A tryptophan, with a broad ring for packing and an NH for hydrogen bonding, stands out on this largely helical surface of an HTH TetR-type domain-containing protein.

Target: MTAPKRLTDRKREAILQAAITEFRASGFDITSMDKIAATAGVSKRTVYNHFPSKEELFTEILHKLWASIRARSDILYQPGLTLREQLRALLLAKLQLLADHNFLDLARVAIAATLHSPERAQYMVARMGEREEGLMVWIRAAAADGRLKPLDPDFAAQQLHGMLKTFAFWPQVTLNRPPLEAPEQQRIVESAIDMFLACYQA

Starting binder, an 82-residue minibinder: MERLERFLRYLEERREAARGMNYNQLADLIFEIFEAYFSALKYYIRESRRNGEPPDSPEFRRFHEAYREVLEELRDLAEERQ

A model of the two together, with the target as the first chain:
């Protein structure tokens, strides 16, 4: 875990948090850099020194969003463990991310900011497509080890993601529903694993 | 391209169907349209890069505008029916 390194890093983070607060409250397009400065308790000059424009703030929001996703994608395939144990760890890590209030705030801001800007929508999608997804990587490795039937790893990963996001992501970001509680998370994870292994286990 | 035109027809069909929907059905439809849009956009960007074409094109802007209009209309309807 890394803490903010210096005073200027802490000012930068405070400005970003103020921006997220204002974007959530008033919308990305309406919120001014002046309002962000006021909320952060810093001068306009200080805001512009860190973020020359709202587009730079959007870029940083996406950076933090993807960094959060990466932090949950480091579980590698291990031949010596059961498929269920490994899938459980992967899927629970994903659900824990989706229950994180800060992650949901970033996601809501990012999605809303794309609505009136085709450039931001393209940028967001292009950045998403630059990375191999961790579950897909795990599936490919399990298949290469002979533990799964022949499959398309990207398609299979999307099936698993869909089973989780229907309950744990889209209601929260589109309807502002609360994050799922642990018993429901467990139920969804075990059901998704049951369906996946019934279809794909060799 | 053909995927963009297919998405536009899909949007028109959903816009028409939305007239009779209650709040929960509209919320589900908004979710469906979010997924459809970003899936189509992912494909469009990939193909544009493969062809050496800029992804910001008149076709894409028409596609995005249609998506925005339908989403705003559906959110207005959902608000009315809450």
């Amino acid at each position: 875990m890394t803490a903010p390194k210096r005073l200027t890093d802490r000012k930068r983070e405070a400005i970003l948090q103020a921006a997220i607060t204002e974007f959530r409250a008033s919308g990305f397009d309406i919120t001014s850099m002046d309002k962000i400065a006021a909320t952060a308790g810093v001068s306009k000059r200080t805001v512009y020194n860190h973020f020359p424009s709202k587009e730079e703030l959007f870029t940083e929001i996406l950076h933090k969003l993807w960094a959060s996703i990466r932090a949950r994608s480091d579980i590698l395939y291990q031949p010596g463990l059961t498929l269920r144990e490994q899938l459980r760890a992967l899927l629970l890590a994903k659900l824990q991310l989706l229950a994180d209030h800060n992650f949901l705030d970033l996601a809501r801001v990012a999605i809303a900011a794309t609505l009136h800007s085709p450039e931001r929508a393209q940028y967001m999608v292009a950045r998403m497509g630059e990375r191999e997804e961790g579950l897909m990587v795990w599936i490919r490795a399990a298949a290469a080890d002979g533990r799964l039937k022949p499959l398309d790893p990207d398609f299979a990963a999307q099936q698993l993601h869909g089973m989780l996001k229907t309950f744990a992501f889209w209601p929260q970001v589109t309807l502002n529903r609360p994050p799922l509680e642990a018993p429901e998370q467990q139920r969804i994870v075990e059901s998704a694993i049951d369906m996946f292994l019934a279809c794909y286990q060799a | 391209m053909e995927r963009l035109e297919r998405f536009l027809r899909y949007l028109e069909e959903r816009r028409e169907a939305a007239r009779g929907m209650n709040y929960n059905q509209l919320a589900d439809l908004i979710f469906e349209i979010f997924e459809a849009y970003f899936s189509a956009l992912k494909y469009y960007i990939r193909e544009s890069r493969r062809n050496g074409e800029p992804p910001d094109s008149p076709e894409f802007r028409r596609f995005h505008e249609a998506y925005r209009e339908v989403l705003e209309e559906l959110r207005d309807l959902a608000e009315e029916r809450q």

All structures and binding outcomes here are computed, not measured. Each mutant is made from and compared with the template, the best design so far.

## Mutant 1

Problem: What happens when binder Phe31, in helix 2, becomes Val?

Solution: The modelled interface improves greatly, and Val31 is carried forward. The starting design has no reliable placement, whereas Val31 settles against target Pro171 and Leu175. This nonpolar patch probably accommodates a compact side chain better than a ring.

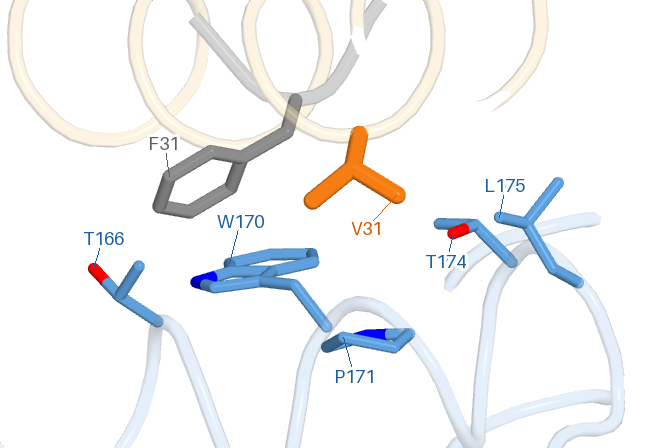
Phe31 to Val near target Trp170, Pro171 and Leu175, with the old side chain gray, the new orange and target residues blue. Dashes in these pictures mark polar contacts in a single prediction; only those that persist from model to model count as bonds in the text.

## Mutant 2

Problem: How do Glu35 to Asp and Lys42 to Arg, both in binder helix 2, fare?

Solution: Predicted affinity increases, and both are kept. The shorter Asp35 still rests on target Trp170 and now hydrogen-bonds to it instead of Thr166. Lys42 only grazed target Val125 and Gln158; Arg42 packs against Gln158 and forms a salt bridge with Asp154. Either substitution could outweigh the lost hydrogen bond from binder Pro55's backbone to target Gln122.

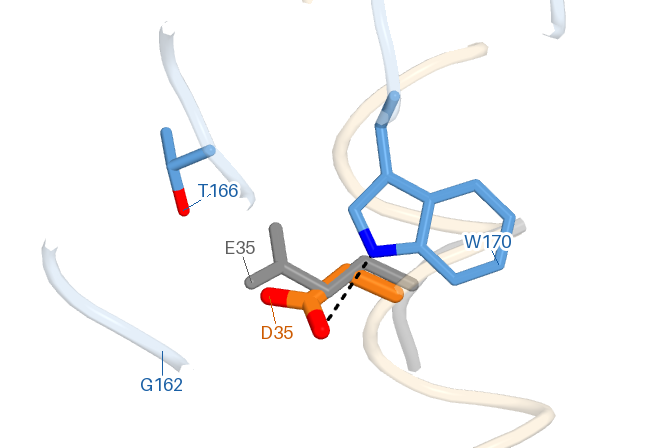
Glu35 to Asp near target Thr166 and Trp170.

## Mutant 3

Problem: What follows from Phe34 to Gln with Arg49 to Lys in binder helix 2?

Solution: The modelled interface deteriorates sharply, leaving no dependable pose. Phe34 lay against target Ile111, Trp170 and Thr174, while Arg49 merely brushed Ala126. The lost ring is the likelier cause, though this pair cannot establish that.

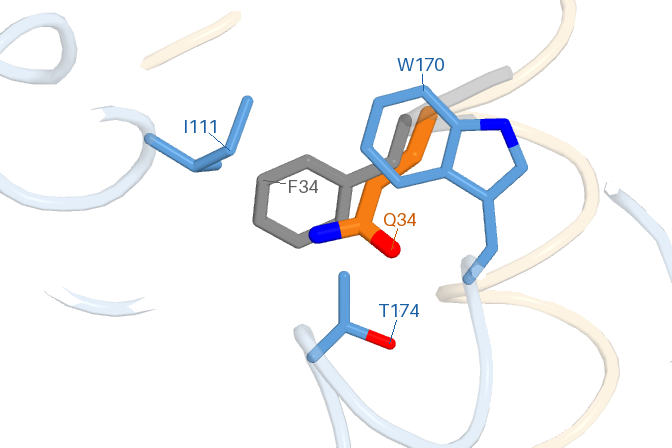
Phe34 to Gln, overlaid on the template's pose, near target Ile111, Trp170 and Thr174.

## Mutant 4

Problem: What does binder Phe34 to Gln do alone?

Solution: Predicted affinity decreases steeply, again without a credible pose. This substitution suffices for the loss. In this template, a polar amide apparently cannot replace the ring's packing on target Ile111, Trp170 and Thr174.

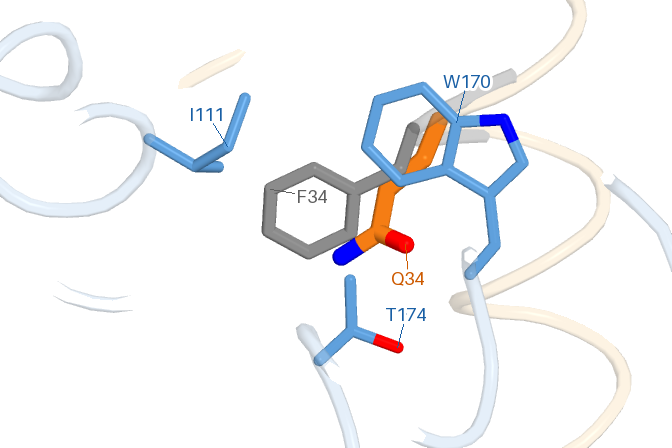
Phe34 to Gln alone, superposed on the template's pose, beside target Ile111, Trp170 and Thr174.

## Mutant 5

Problem: How does the binder respond to Leu41 to Met (helix 2), Pro55 to Glu (loop) and Glu72 to Phe (helix 3)?

Solution: The set is computed to be highly unfavorable. Met41 keeps target Val125 but loses Ala121. Glu55 only skims Gln122, where proline packed, and Ala126. Phe72 trades a hydrogen bond to target His116 for packing on Leu115 and His116. Binder Arg68 gains hydrogen bonds to His116 and the Leu115 backbone, evidently too little compensation.

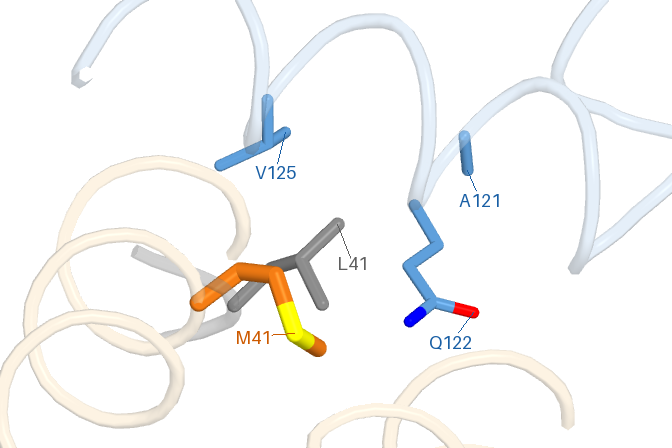
Leu41 to Met near target Ala121, Gln122 and Val125.

## Mutant 6

Problem: What does binder Arg49 to Lys do alone?

Solution: Predicted affinity is essentially unchanged, and the template stands. Lysine keeps the charge and loses only a glancing contact with target Ala126, which supports Gln34 as the cause in mutant 3.

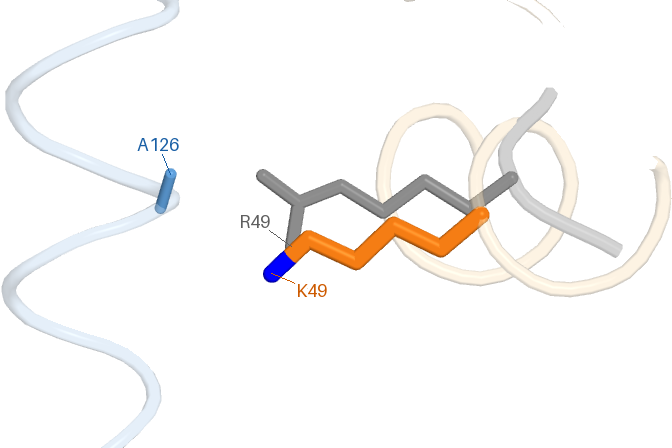
Arg49 to Lys near target Ala126.

## Mutant 7

Problem: What comes of Phe60 to Arg and Glu72 to Arg in binder helix 3?

Solution: The pair is predicted to diminish binding severely, and no reliable pose remains. Phe60 covered target Pro118 and Gln122, and Glu72 hydrogen-bonded to His116. Losing the ring or reversing the charge could each be responsible.

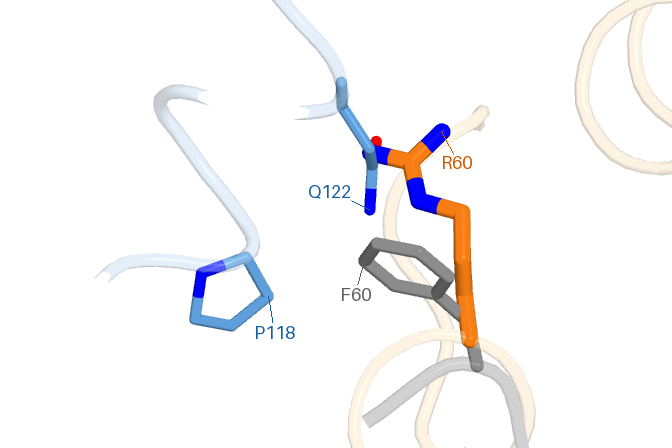
Phe60 to Arg, overlaid on the template's pose, near target Pro118 and Gln122.

## Mutant 8

Problem: How do Tyr67 to Leu, Glu72 to Asp and Arg75 to Met act in binder helix 3?

Solution: The modelled interface deteriorates greatly. Leu67 loses target Leu115, Asp72 seems too short to reach His116, and Met75 cannot reproduce arginine's hydrogen bond to the Thr174 backbone. Binder Val31, Asp35 and Arg68 also lose interactions, despite gains at Phe34 and Pro55, suggesting a wider shift.

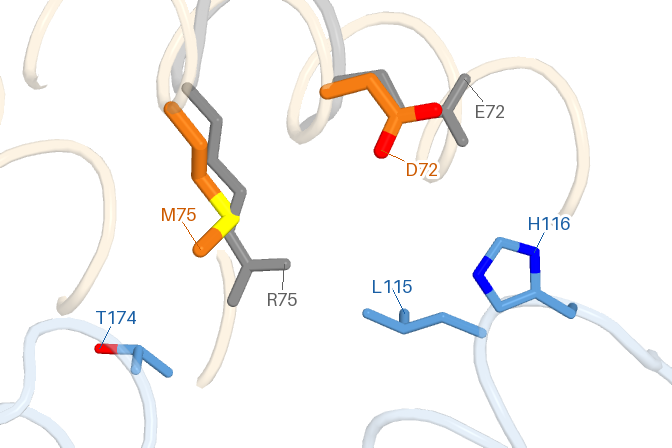
Glu72 to Asp and Arg75 to Met near target Leu115, His116 and Thr174.

## Mutant 9

Problem: What results from binder Arg42 to Thr and Arg49 to Phe (helix 2) with Tyr67 to Asp (helix 3)?

Solution: Predicted affinity decreases drastically, and the placement becomes uncertain. Threonine cannot form Arg42's salt bridge with target Asp154, and aspartate is a poor partner for Leu115, where Tyr67 packed. Arg49 had little contact to lose, though Phe49 may contribute.

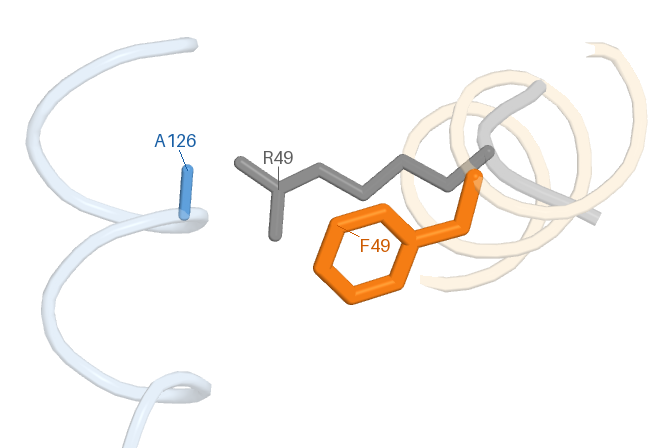
Arg49 to Phe, superposed on the template's pose, near target Ala126.

## Mutant 10

Problem: What about binder Phe34 to Gln (helix 2) with Phe60 to Tyr and Leu74 to Ala (helix 3)?

Solution: The combination is predicted to boost binding and becomes the template. Gln34 loses target Ile111 but retains Trp170 and Thr174. Tyr60 still packs against Pro118 and Gln122 and adds a hydrogen bond to the Pro118 backbone. Neither residue at binder position 74 steadily touches the target. The new bond may offset Gln34, unfavorable alone, but Ala74 could also act indirectly.

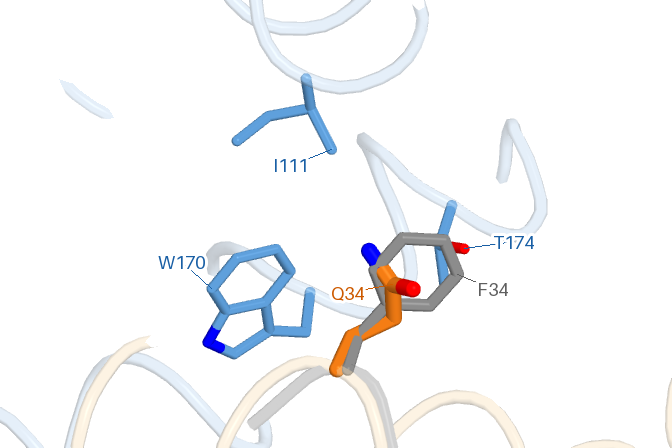
Phe34 to Gln near target Ile111, Trp170 and Thr174.

## Mutant 11

Problem: How do binder Leu41 to Phe and Arg49 to Val (helix 2) fare with Tyr67 to Met (helix 3)?

Solution: They are computed to be strongly unfavorable, with no convincing pose. Phenylalanine may crowd target Ala121 and Val125, where Leu41 fitted, and methionine may not replace Tyr67 against Leu115. Arg49 only brushed Ala126 and Glu130.

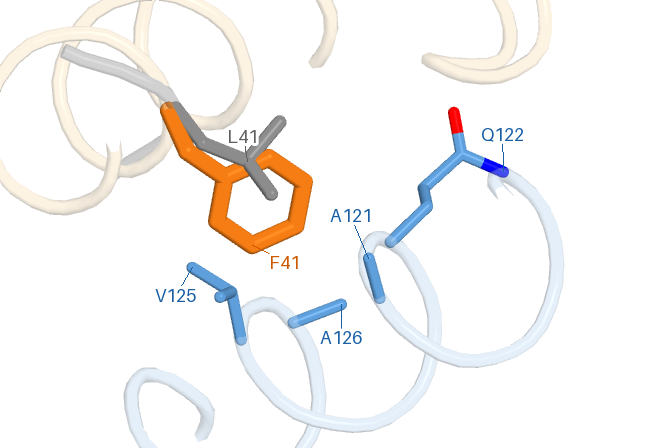
Leu41 to Phe, overlaid on the template's pose, near target Ala121 and Val125.

## Mutant 12

Problem: What is the effect of Arg61 to Leu in binder helix 3?

Solution: The modelled interface deteriorates substantially. Leucine loses the salt bridge with target Glu119 and finds no steady partner. Binder Gln34 also leaves target Thr174, and binder His64 stops packing on Leu115, so the charge pair probably steadies the whole arrangement.

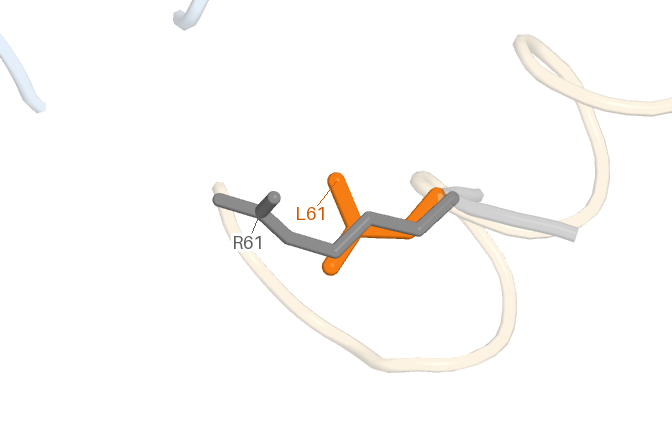
Arg61 to Leu, with the old binder overlaid on the new pose and no target residue close enough to draw.

## Mutant 13

Problem: What happens when Val31 in binder helix 2 becomes Thr?

Solution: Predicted affinity holds about level, so Val31 stays. The similarly shaped threonine keeps target Trp170 and Leu175 and exchanges Pro171 for Thr174. Elsewhere, binder Leu41 gains target Gln122, while binder Asp56 nears the like-charged Glu119. Size seems to matter more than strict hydrophobicity at position 31.

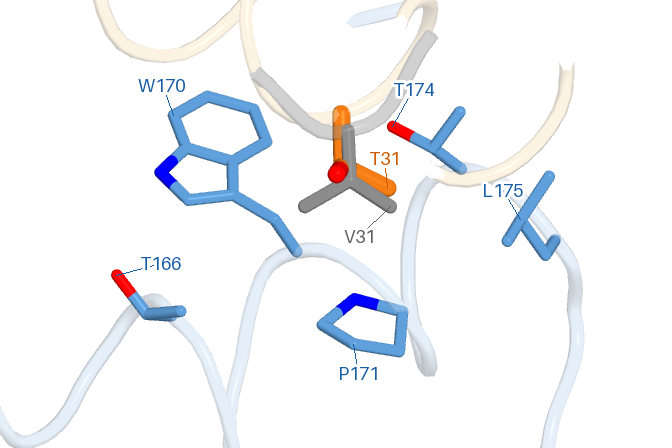
Val31 to Thr near target Trp170, Pro171, Thr174 and Leu175.

## Mutant 14

Problem: What follows from binder Arg42 to Ile and Arg49 to Asn (helix 2) with Tyr60 to Phe (helix 3)?

Solution: Predicted affinity decreases. Ile42 keeps target Val125 but gives up Gln158 and the Asp154 salt bridge, and Asn49 makes no lasting contact. Phe60 packs as before but lacks the hydroxyl for the Pro118 backbone. Either polar loss could explain the decline.

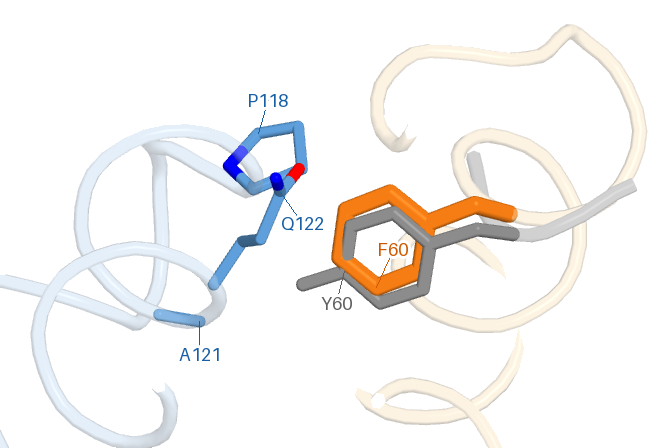
Tyr60 to Phe near target Pro118 and Gln122.

## Mutant 15

Problem: How do Tyr67 to Gln and Arg68 to Leu fare in binder helix 3?

Solution: The pair is predicted to diminish binding. Leu68 preserves packing on target Leu115 and His116, but Gln67 loses Leu115. Binder His64 also loses its Leu115 packing and its hydrogen bond to the Thr114 backbone, while binder Leu41 gains Gln122. Poorer coverage of Leu115 is a plausible cause.

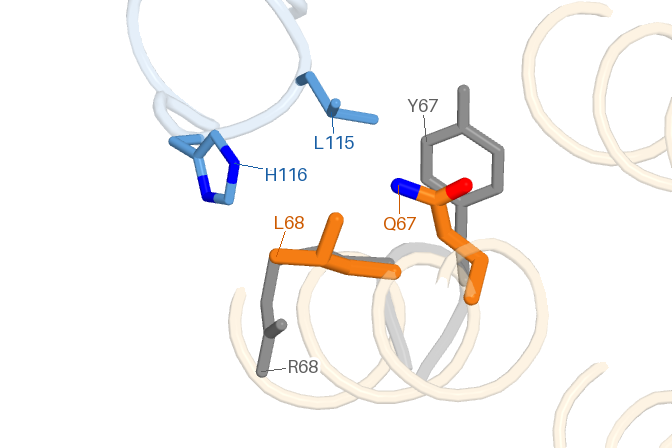
Arg68 to Leu and Tyr67 to Gln near target Leu115 and His116.

## Mutant 16

Problem: What do binder Ile45 to Ala (helix 2) and Glu72 to Met (helix 3) do?

Solution: The modelled interface deteriorates severely, and no trustworthy pose emerges. Alanine is probably too small to span target Gln122, Val125 and Ala126 as Ile45 did. Methionine is ill suited to Glu72's hydrogen bond with His116. Their effects cannot be separated.

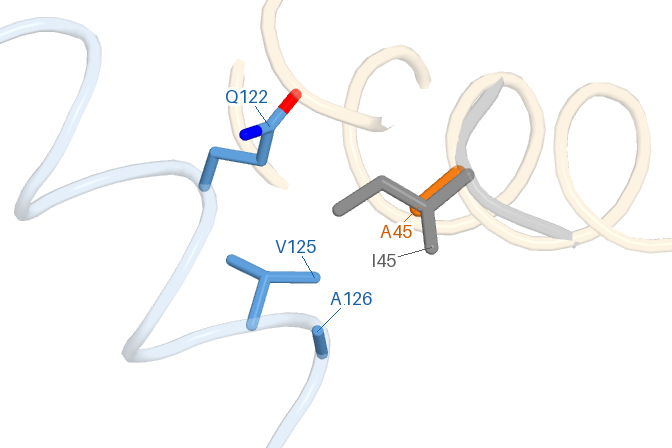
Ile45 to Ala, superposed on the template's pose, near target Gln122, Val125 and Ala126.

## Mutant 17

Problem: What does Arg14 to Ala do in binder helix 1?

Solution: The modelled interface is about the same, and Arg14 stays. Neither side chain has a steady contact with the target.

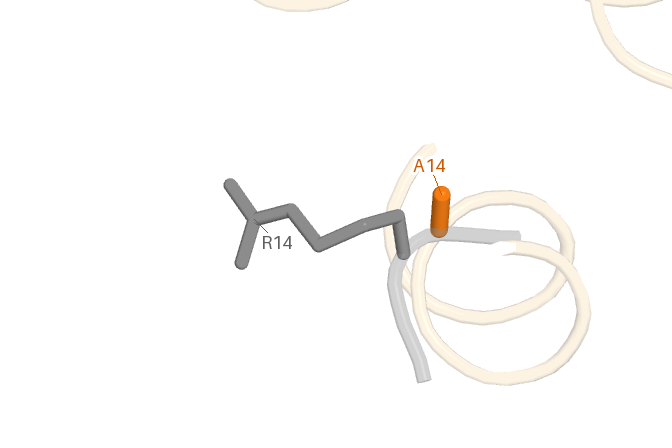
Arg14 to Ala, with no target residue near enough to draw.

## What the target wants

The best design is mutant 10, whose confidently modelled interface is far better than the start's. It carries Phe31 to Val, Phe34 to Gln, Glu35 to Asp, Lys42 to Arg, Phe60 to Tyr and Leu74 to Ala.

Final sequence: MERLERFLRYLEERREAARGMNYNQLADLIVEIQDAYFSALRYYIRESRRNGEPPDSPEYRRFHEAYREVLEEARDLAEERQ

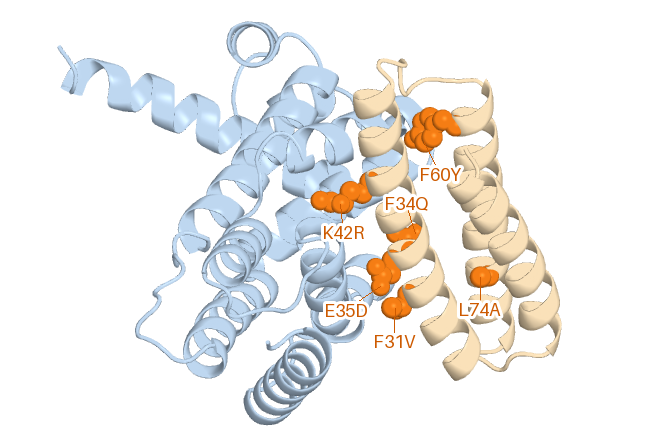
The final complex, with the target pale blue, the binder pale orange and side chains that differ from the start as orange spheres.

Along binder helix 2, the predictions favor compact Val or Thr at 31 beside target Trp170 and Leu175, Asp35 hydrogen-bonding to Trp170, and nonpolar Phe38, Leu41 and Ile45 around target Val125. Binder Arg42 and Arg46 pair with target Asp154.

Along binder helix 3, they favor Tyr60 on target Pro118 and a positive Arg61 opposite Glu119. Binder His64, Tyr67, Arg68 and Glu72 surround target Leu115 and His116, and binder Arg75 hydrogen-bonds to Thr174. Much of this rests on combined substitutions or modelled contacts alone.

The predictions argue against Phe at binder position 31, Leu at 61, and Gln34 without the accompanying Tyr60 and Ala74. Replacing binder Leu41, Arg42, Ile45, Tyr67 or Glu72 in the final design also looks risky, although each changed only alongside other residues.